# Fitting a minibinder to a NIPSNAP domain

A proline, its side chain closed into a rigid ring, sits in a loop of the target, a NIPSNAP domain-containing protein from Alphaproteobacteria. Nearby strands and helices add polar, charged and aromatic groups to the site.

Target sequence: MIYELRQYIPMPGKAEALSRRFRDSTLALFHKLGFKVVDFWETTDGSGELWYLMEWPTEAAMKSAWDGFKTNPDWVATKKVTEADGPLVQNIQSYPLRRAAYFKP

The starting minibinder, 83 residues long: DNMSPAEQREQRAIQARQIVSMLGQARDGLRKTKDPKKKKQFRRIIAKLEKIQRRNARMSPSLAKKQLQKLLRELQDVRGTDN

The two are predicted to dock like this:
Amino acid sequence: MIYELRQYIPMPGKAEALSRRFRDSTLALFHKLGFKVVDFWETTDGSGELWYLMEWPTEAAMKSAWDGFKTNPDWVATKKVTEADGPLVQNIQSYPLRRAAYFKP
Amino acid sequence: DNMSPAEQREQRAIQARQIVSMLGQARDGLRKTKDPKKKKQFRRIIAKLEKIQRRNARMSPSLAKKQLQKLLRELQDVRGTDN
């Protein structure tokens, strides 16, 4: 089992639109597809960055899930509508992680 | 182009930071991928970004915005991070 930490940096002026897309569409689609979102955060500095932690059975399962997501018809339609005036996201970083062996939760 | 000189200066500064961010993303993608087709796509995107970066002070902010939006969509598609 692995985790994936994701950081989303919005385009200038698009932070609210990006947050709304997660709230109204993307998180529900993640749930429908069986993606395990552990937690979802905003930064405290007002930048509009969104951070969230996912859990995956393996790194291969993670890669396969994201490949399927990018061609999902509901996602394709949502992205087309919400990005009619340009992309909402400036950058996405993905950090696959495993629990360090010395850390016992 | 209806921007005041101050507004143009601010927009160019935003675009300069955006170009640096996009170059970082494209160069990282080029280093990480083993797919020859993706390598070619990243190199093409880098070349276009470097051209805009050199011309940014002489370029209309509206035109730069359009070109950078198109390149950002291409970059996200090649990286597979377009959600």
């Amino acid at each position: 089992m692995i985790y994936e930490l994701r950081q989303y940096i919005p385009m200038p002026g698009k932070a609210e639109a990006l947050s709304r897309r997660f709230r109204d569409s993307t998180l529900a689609l993640f749930h429908k597809l069986g993606f395990k979102v552990v937690d979802f955060w905003e930064t405290t500095d007002g930048s509009g960055e969104l951070w969230y932690l996912m859990e995956w059975p393996t790194e291969a399962a993670m890669k396969s899930a994201w490949d399927g997501f990018k061609t999902n018809p509901d996602w394709v339609a949502t992205k087309k509508v919400t990005e009619a005036d340009g992309p909402l996201v400036q950058n996405i970083q993905s950090y696959p992680l495993r629990r360090a062996a010395y850390f016992k939760p | 182009d209806n921007m005041s000189p101050a507004e143009q200066r601010e927009q160019r500064a935003i675009q300069a930071r955006q170009i640096v961010s996009m170059l970082g993303q494209a160069r990282d993608g080029l280093r990480k991928t083993k797919d020859p087709k993706k390598k070619k796509q990243f190199r093409r995107i880098i070349a276009k970004l470097e051209k805009i970066q050199r011309r940014n002070a002489r370029m209309s902010p509206s035109l730069a915005k359009k070109q950078l939006q198109k390149l950002l969509r291409e970059l996200q598609d090649v990286r597979g991070t377009d959600n």

All structures and binding effects here come from computation rather than measurement. Each design adds a mutation to the incumbent, the best design so far, and the mutation is carried forward only if it ranks better.

## 1. Q25Y

Problem: The binder's Q25 lies in helix 1, with unknown contacts because the starting design cannot be placed reliably on the target. Does Q25Y hold on more tightly?

Solution: Seemingly not; its predicted grip loosens. The tyrosine variant has no dependable placement either, so contacts cannot explain the result.

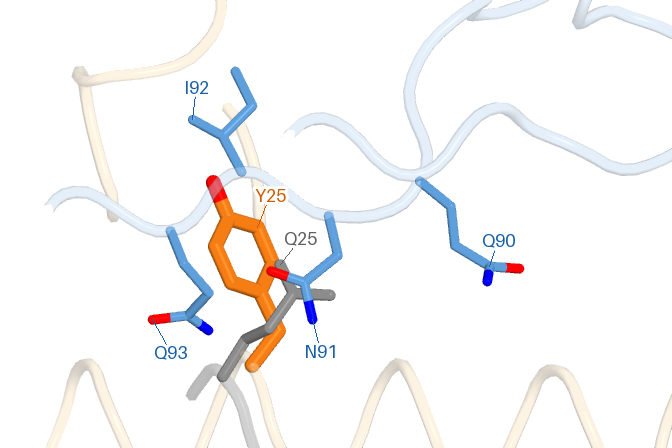
Q25Y near target Q90, N91, I92 and Q93, with the old side chain gray, the new one orange and target residues blue. Only one of the repeated predictions is pictured each time, with dashes for its possible hydrogen bonds; only those that persist from model to model count as bonds in the text.

## 2. Q69H

Problem: The binder's Q69, in helix 3, likewise has no assignable partners. Does Q69H make a better or a worse binder?

Solution: A better one, as modelled, and the new incumbent. The complex now has a well-defined arrangement, with histidine against target G86 and P87. A flat ring may suit this glycine-proline surface better than a flexible amide does.

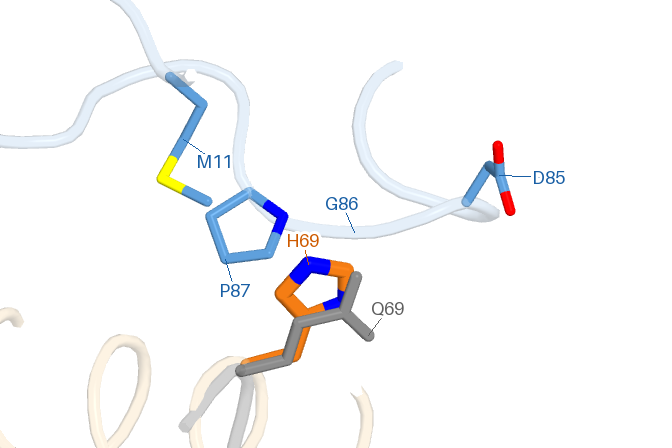
Q69H beside target M11, D85, G86 and P87.

## 3. N83E

Problem: N83 ends the binder's tail, hydrogen-bonding to target R6 and resting against W66, F69 and W75. Is N83E a stronger binder?

Solution: No, it is predicted to bind about as well. Glutamate trades the R6 and W66 contacts for others, including a salt bridge to target R21, a hydrogen bond to T26 and backbone bonds to Y8 and Y52. Gains and losses appear to cancel.

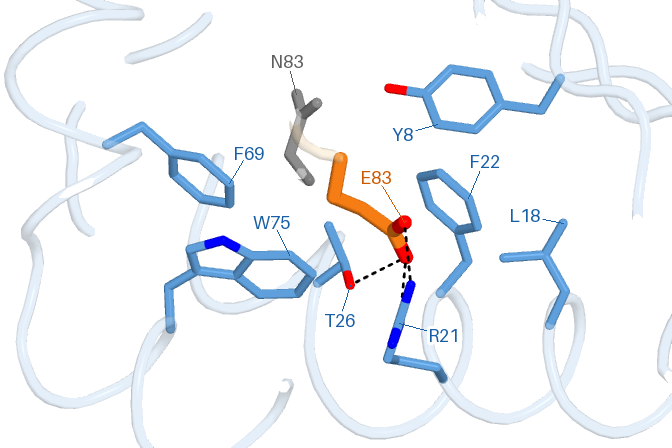
N83E among target Y8, R21, F22, T26, F69 and W75.

## 4. L72W

Problem: In helix 3, the binder's L72 nestles against target M11 and P87. Does L72W outperform the incumbent?

Solution: No, it underperforms by a wide computed margin and has no reliable placement. The bulky indole probably cannot fit the space that leucine occupies.

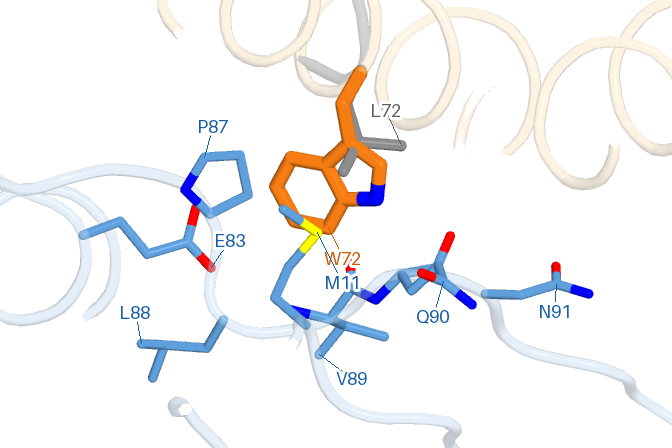
L72W laid onto the earlier design's pose, near target M11, P87, V89 and Q90.

## 5. Q76Y

Problem: The binder's Q76, a helical turn further along, hydrogen-bonds to the backbone of target V89. How does Q76Y alter the interaction?

Solution: The modelled interaction is greatly diminished, and the binder's position becomes uncertain. Tyrosine can form hydrogen bonds, but its long, rigid side chain is unlikely to put a donor where the amide does.

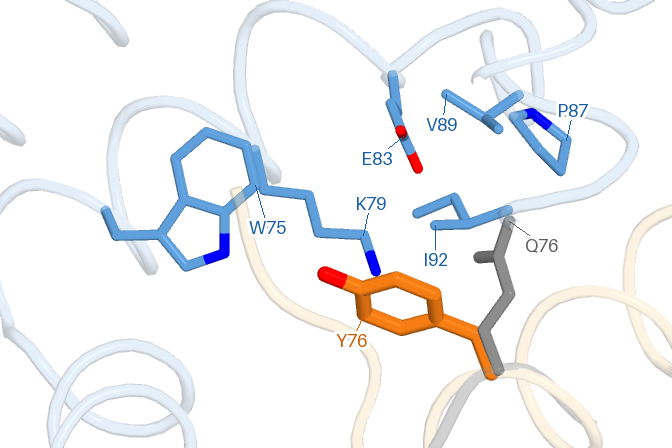
Q76Y laid onto the earlier design's pose, near target K79, E83, V89 and I92.

## 6. L72M

Problem: L72M sets an unbranched hydrophobic chain where the binder's leucine meets target M11 and P87. Does it hurt binding?

Solution: Yes, predicted binding suffers, though less than with tryptophan. No trustworthy arrangement emerges. Hydrophobicity alone seems insufficient, and leucine's compact, branched shape may matter.

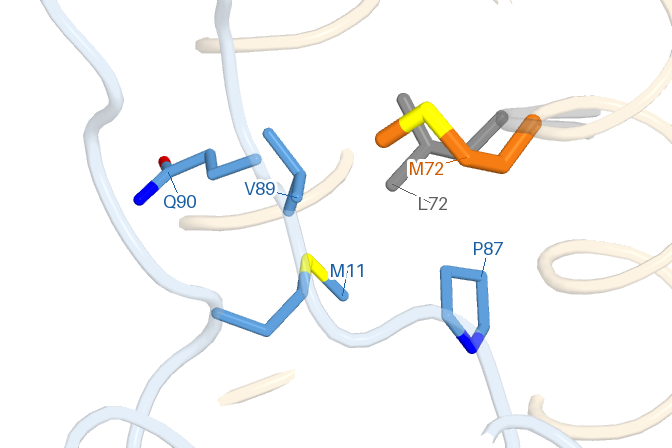
L72M with target M11, P87, V89 and Q90.

## 7. D77Y

Problem: The binder's D77, in helix 3, makes a salt bridge and a backbone hydrogen bond with target K70. Does D77Y tighten the hold?

Solution: Apparently not; the computed grip stays similar. Tyrosine keeps the backbone bond and lies against the lysine, so the charge pair looks dispensable.

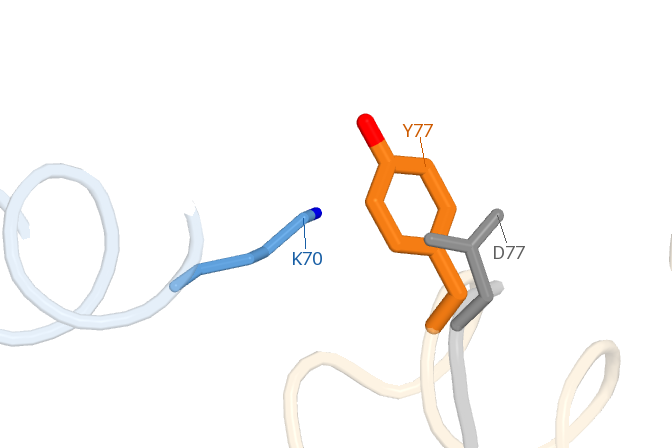
D77Y next to target K70.

## 8. Q18L

Problem: In helix 1, the binder's Q18 only grazes target M11 and Q90. Is the binder better or worse with Q18L?

Solution: Far better by prediction, and this design becomes the incumbent. Leucine settles against both residues, although the binder's D77 loses its backbone bond to target K70. A nonpolar side chain plausibly covers the methionine without the cost of stripping water from an amide.

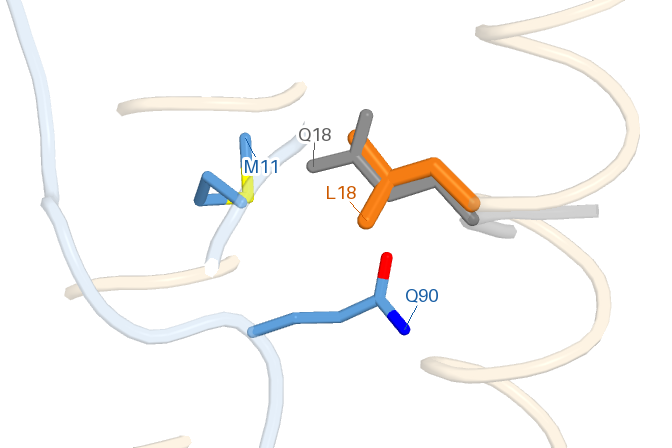
Q18L facing target M11 and Q90.

## 9. D82S

Problem: In the binder's tail, D82 leans on target K70 and makes a backbone hydrogen bond to K79. Does D82S bind more strongly?

Solution: No, it is expected to bind about as well. Serine gives up the K70 contact but retains the backbone bond, which may be the more useful of these interactions.

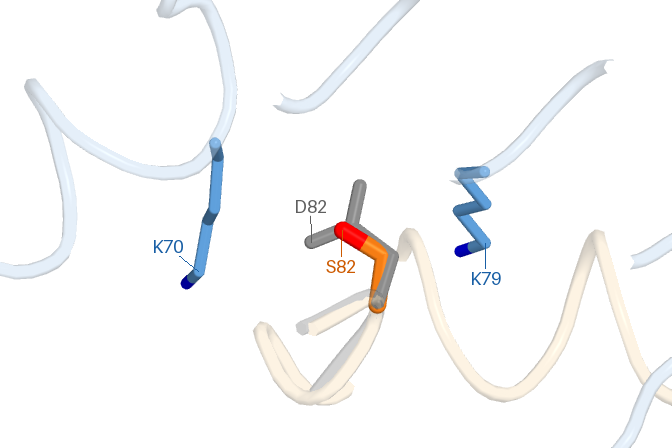
D82S with target K70 and K79.

## 10. Q25S

Problem: In the incumbent's helix 1, Q25 hydrogen-bonds to the backbone of target Q90 and lies against N91. Is it fair to say that Q25S performs better?

Solution: No, its predicted binding is far worse. Serine loses the bond and scarcely reaches N91, and contacts gained elsewhere, including a salt bridge from binder D82 to target K79, do not compensate. Since tyrosine also fares worse, albeit in the starting design, this position probably needs glutamine's particular reach and amide tip.

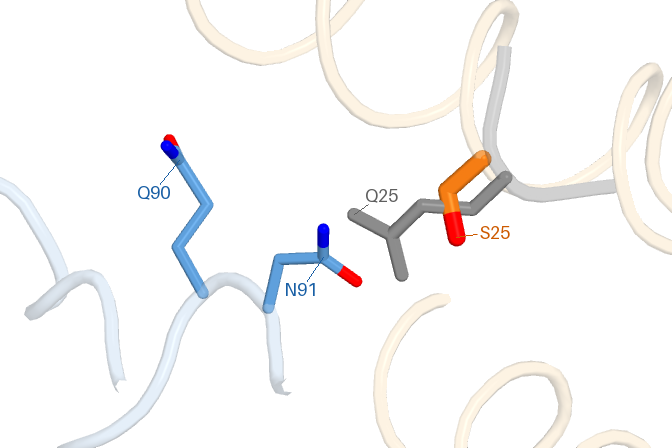
Q25S alongside target Q90 and N91.

## 11. R73Y

Problem: The binder's R73, in helix 3, touches target P87 and hydrogen-bonds to the backbone of E83. What does R73Y do to the interaction?

Solution: The modelled interaction is enhanced, giving a new incumbent. Tyrosine rests on P87 and hydrogen-bonds to E83. Nearby, binder Q76 gains a hydrogen bond to target K79, while binder H69 loses touch with target G86. The likely advantage is a ring for the proline combined with a hydroxyl for the glutamate.

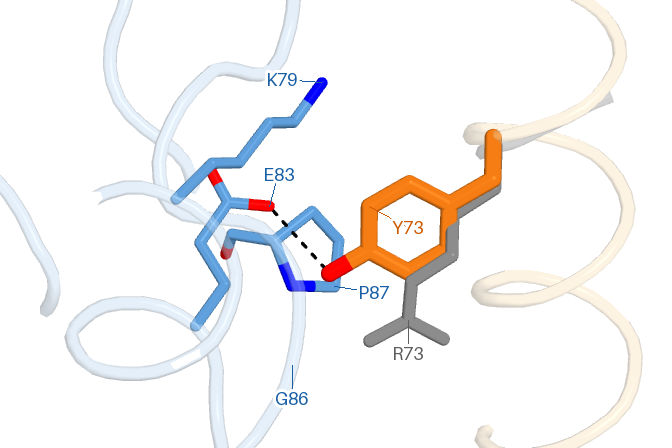
R73Y near target K79, E83, G86 and P87.

## 12. H69W

Problem: The binder's H69 now contacts only target P87. Would H69W harm binding?

Solution: No, it is essentially neutral in the prediction, so histidine stays. Tryptophan spreads across target D85, G86 and P87 without benefit, suggesting that a small ring already supplies what this loop rewards.

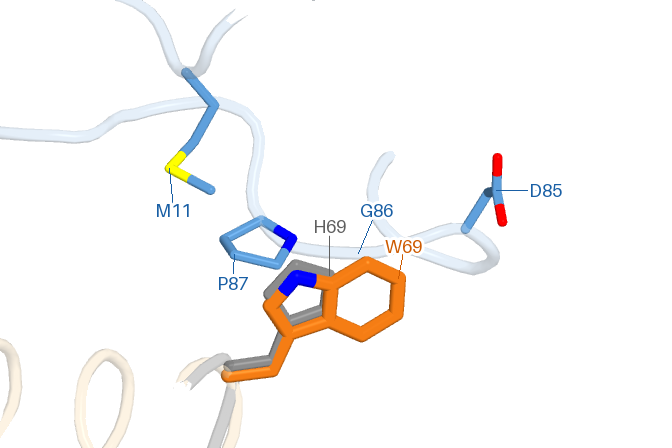
H69W beside target M11, D85, G86 and P87.

## 13. L72F

Problem: The binder's L72 still sits against target M11 and P87. Does L72F grip more tightly?

Solution: Seemingly not; the computed grip loosens sharply. Phenylalanine keeps both partners and adds Q90, and new salt bridges form elsewhere. However, binder Q76 loses its hydrogen bonds to target K79 and V89, and binder R79 loses its bond to the backbone of target I92. The ring may push helix 3 out of register, another sign that shape matters here.

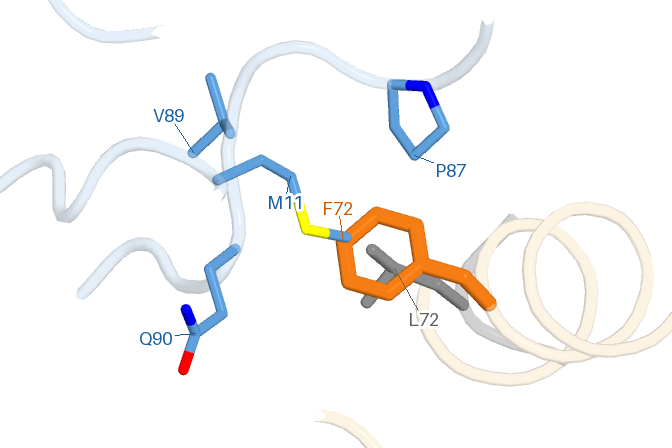
L72F among target M11, P87, V89 and Q90.

## 14. Y73N

Problem: The binder's Y73 bonds to target E83 and covers P87. Does Y73N yield a better or a worse binder?

Solution: A worse one, as modelled. Asparagine merely brushes both residues. It is probably too short for a gap that arginine and tyrosine can each span.

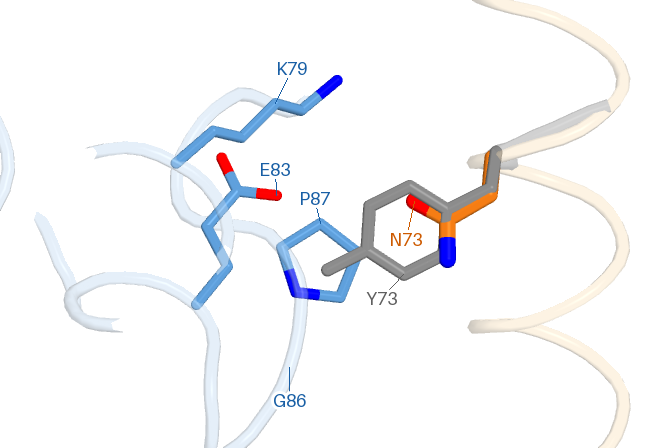
Y73N near target K79, E83, G86 and P87.

## 15. D77L

Problem: The incumbent's D77 retains its salt bridge to target K70. Is D77L a stronger binder?

Solution: No, its predicted affinity is about the same. Leucine finds no lasting partner, and binder D82 loses a backbone bond to target W75. Again the salt bridge seems to contribute little, perhaps because water competes for both charges.

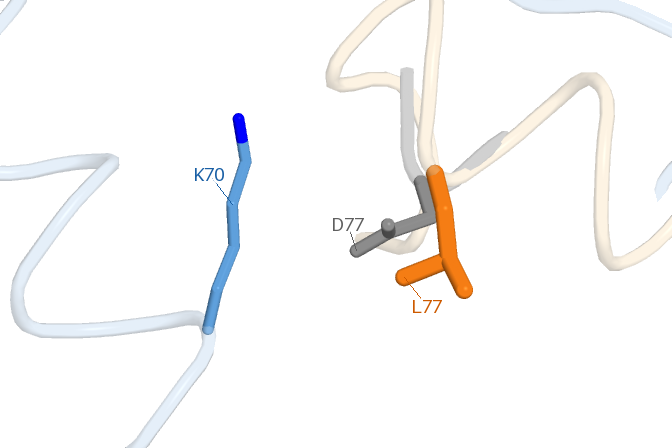
D77L next to target K70.

## 16. D77V

Problem: D77V replaces the same binder aspartate, paired with target K70, by a smaller branched hydrophobe. Does it outperform the incumbent?

Solution: No, computed performance is on par. Valine makes no persistent contact. Target K70 instead engages binder G80 and N83, possibly offsetting hydrogen bonds lost at binder Q76 and D82.

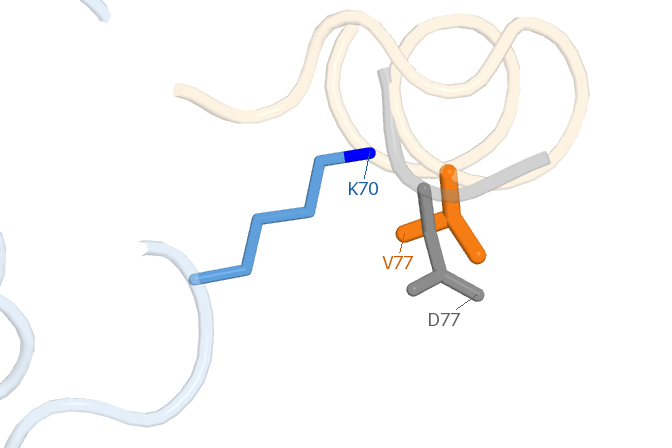
D77V with target K70.

## 17. N83R

Problem: The binder's terminal N83 now hydrogen-bonds to target R6 and Y8 while tucked against W66 and F69. How does N83R change the interaction?

Solution: The predicted interaction is diminished. Arginine still meets W66 and F69, but loses the hydrogen bonds and brings its positive charge close to R6. Repulsion is a plausible cause, consistent with glutamate being tolerated here.

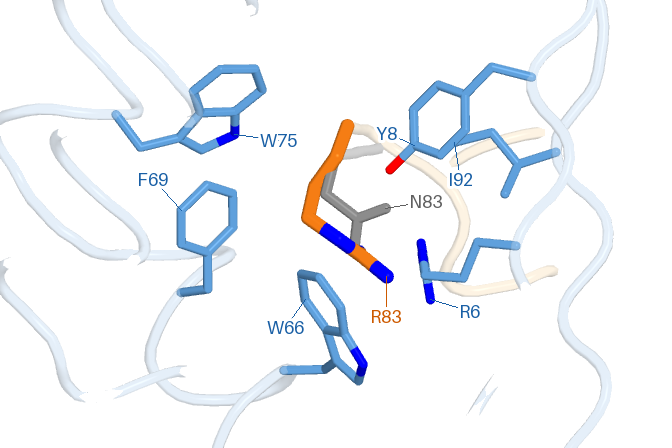
N83R among target R6, Y8, W66, F69 and W75.

## 18. D82L

Problem: The binder's D82 touches target K70 and makes backbone hydrogen bonds to W75 and K79. Before it goes on an order sheet, does D82L hurt binding?

Solution: Yes, binding is expected to suffer. Leucine's backbone bonds to target R6 instead, while binder Q76, D77 and N83 lose their links to target K79, K70 and R6, respectively. Because serine is tolerated in an earlier incumbent, a tail displaced by hydrophobic bulk is a likelier cause than the missing charge.

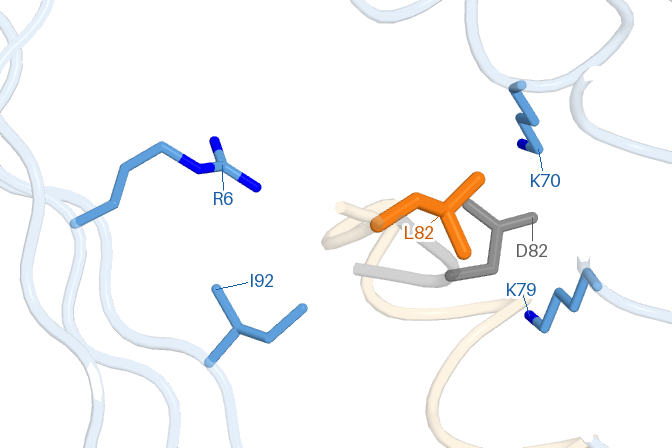
D82L near target R6, K70, K79 and I92.

## What this target wants

The best design overall is Q18L/Q69H/R73Y, which has a confidently modelled interface and is predicted to bind far better than the start.

Its sequence: DNMSPAEQREQRAIQARLIVSMLGQARDGLRKTKDPKKKKQFRRIIAKLEKIQRRNARMSPSLAKKQLHKLLYELQDVRGTDN

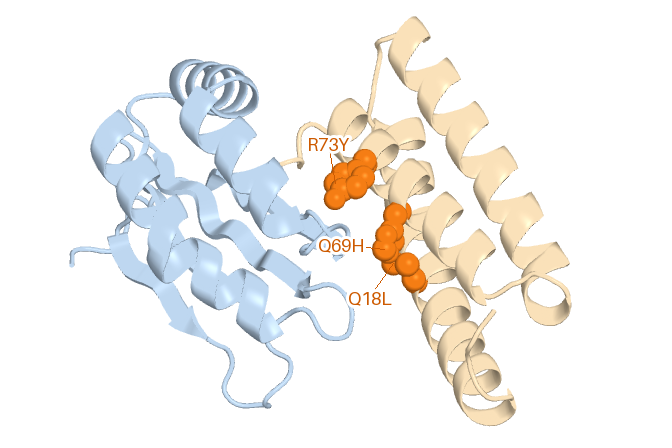
The whole final complex, with the target pale blue, the binder pale orange and side chains that differ from the start as orange spheres.

The predictions favor a closely fitted cover over target M11 and P87. On the binder, that means leucine at 18 and 72, a ring at 69, where histidine suffices, and tyrosine at 73, which also reaches target E83.

Around this patch they favor polar side chains long enough to bond to the target's backbone: binder Q25 to Q90, Q76 to V89 and, though it is never varied, R79 to I92. The binder's tail does well with a small polar residue at 82 and asparagine or glutamate at 83, while position 77 accepts every replacement tried.

The changes to avoid, by these predictions, are enlarging or unbranching the binder's L72, putting tyrosine at 25 or 76, shortening 25 or 73, adding hydrophobic bulk at 82, and bringing a positive charge near target R6.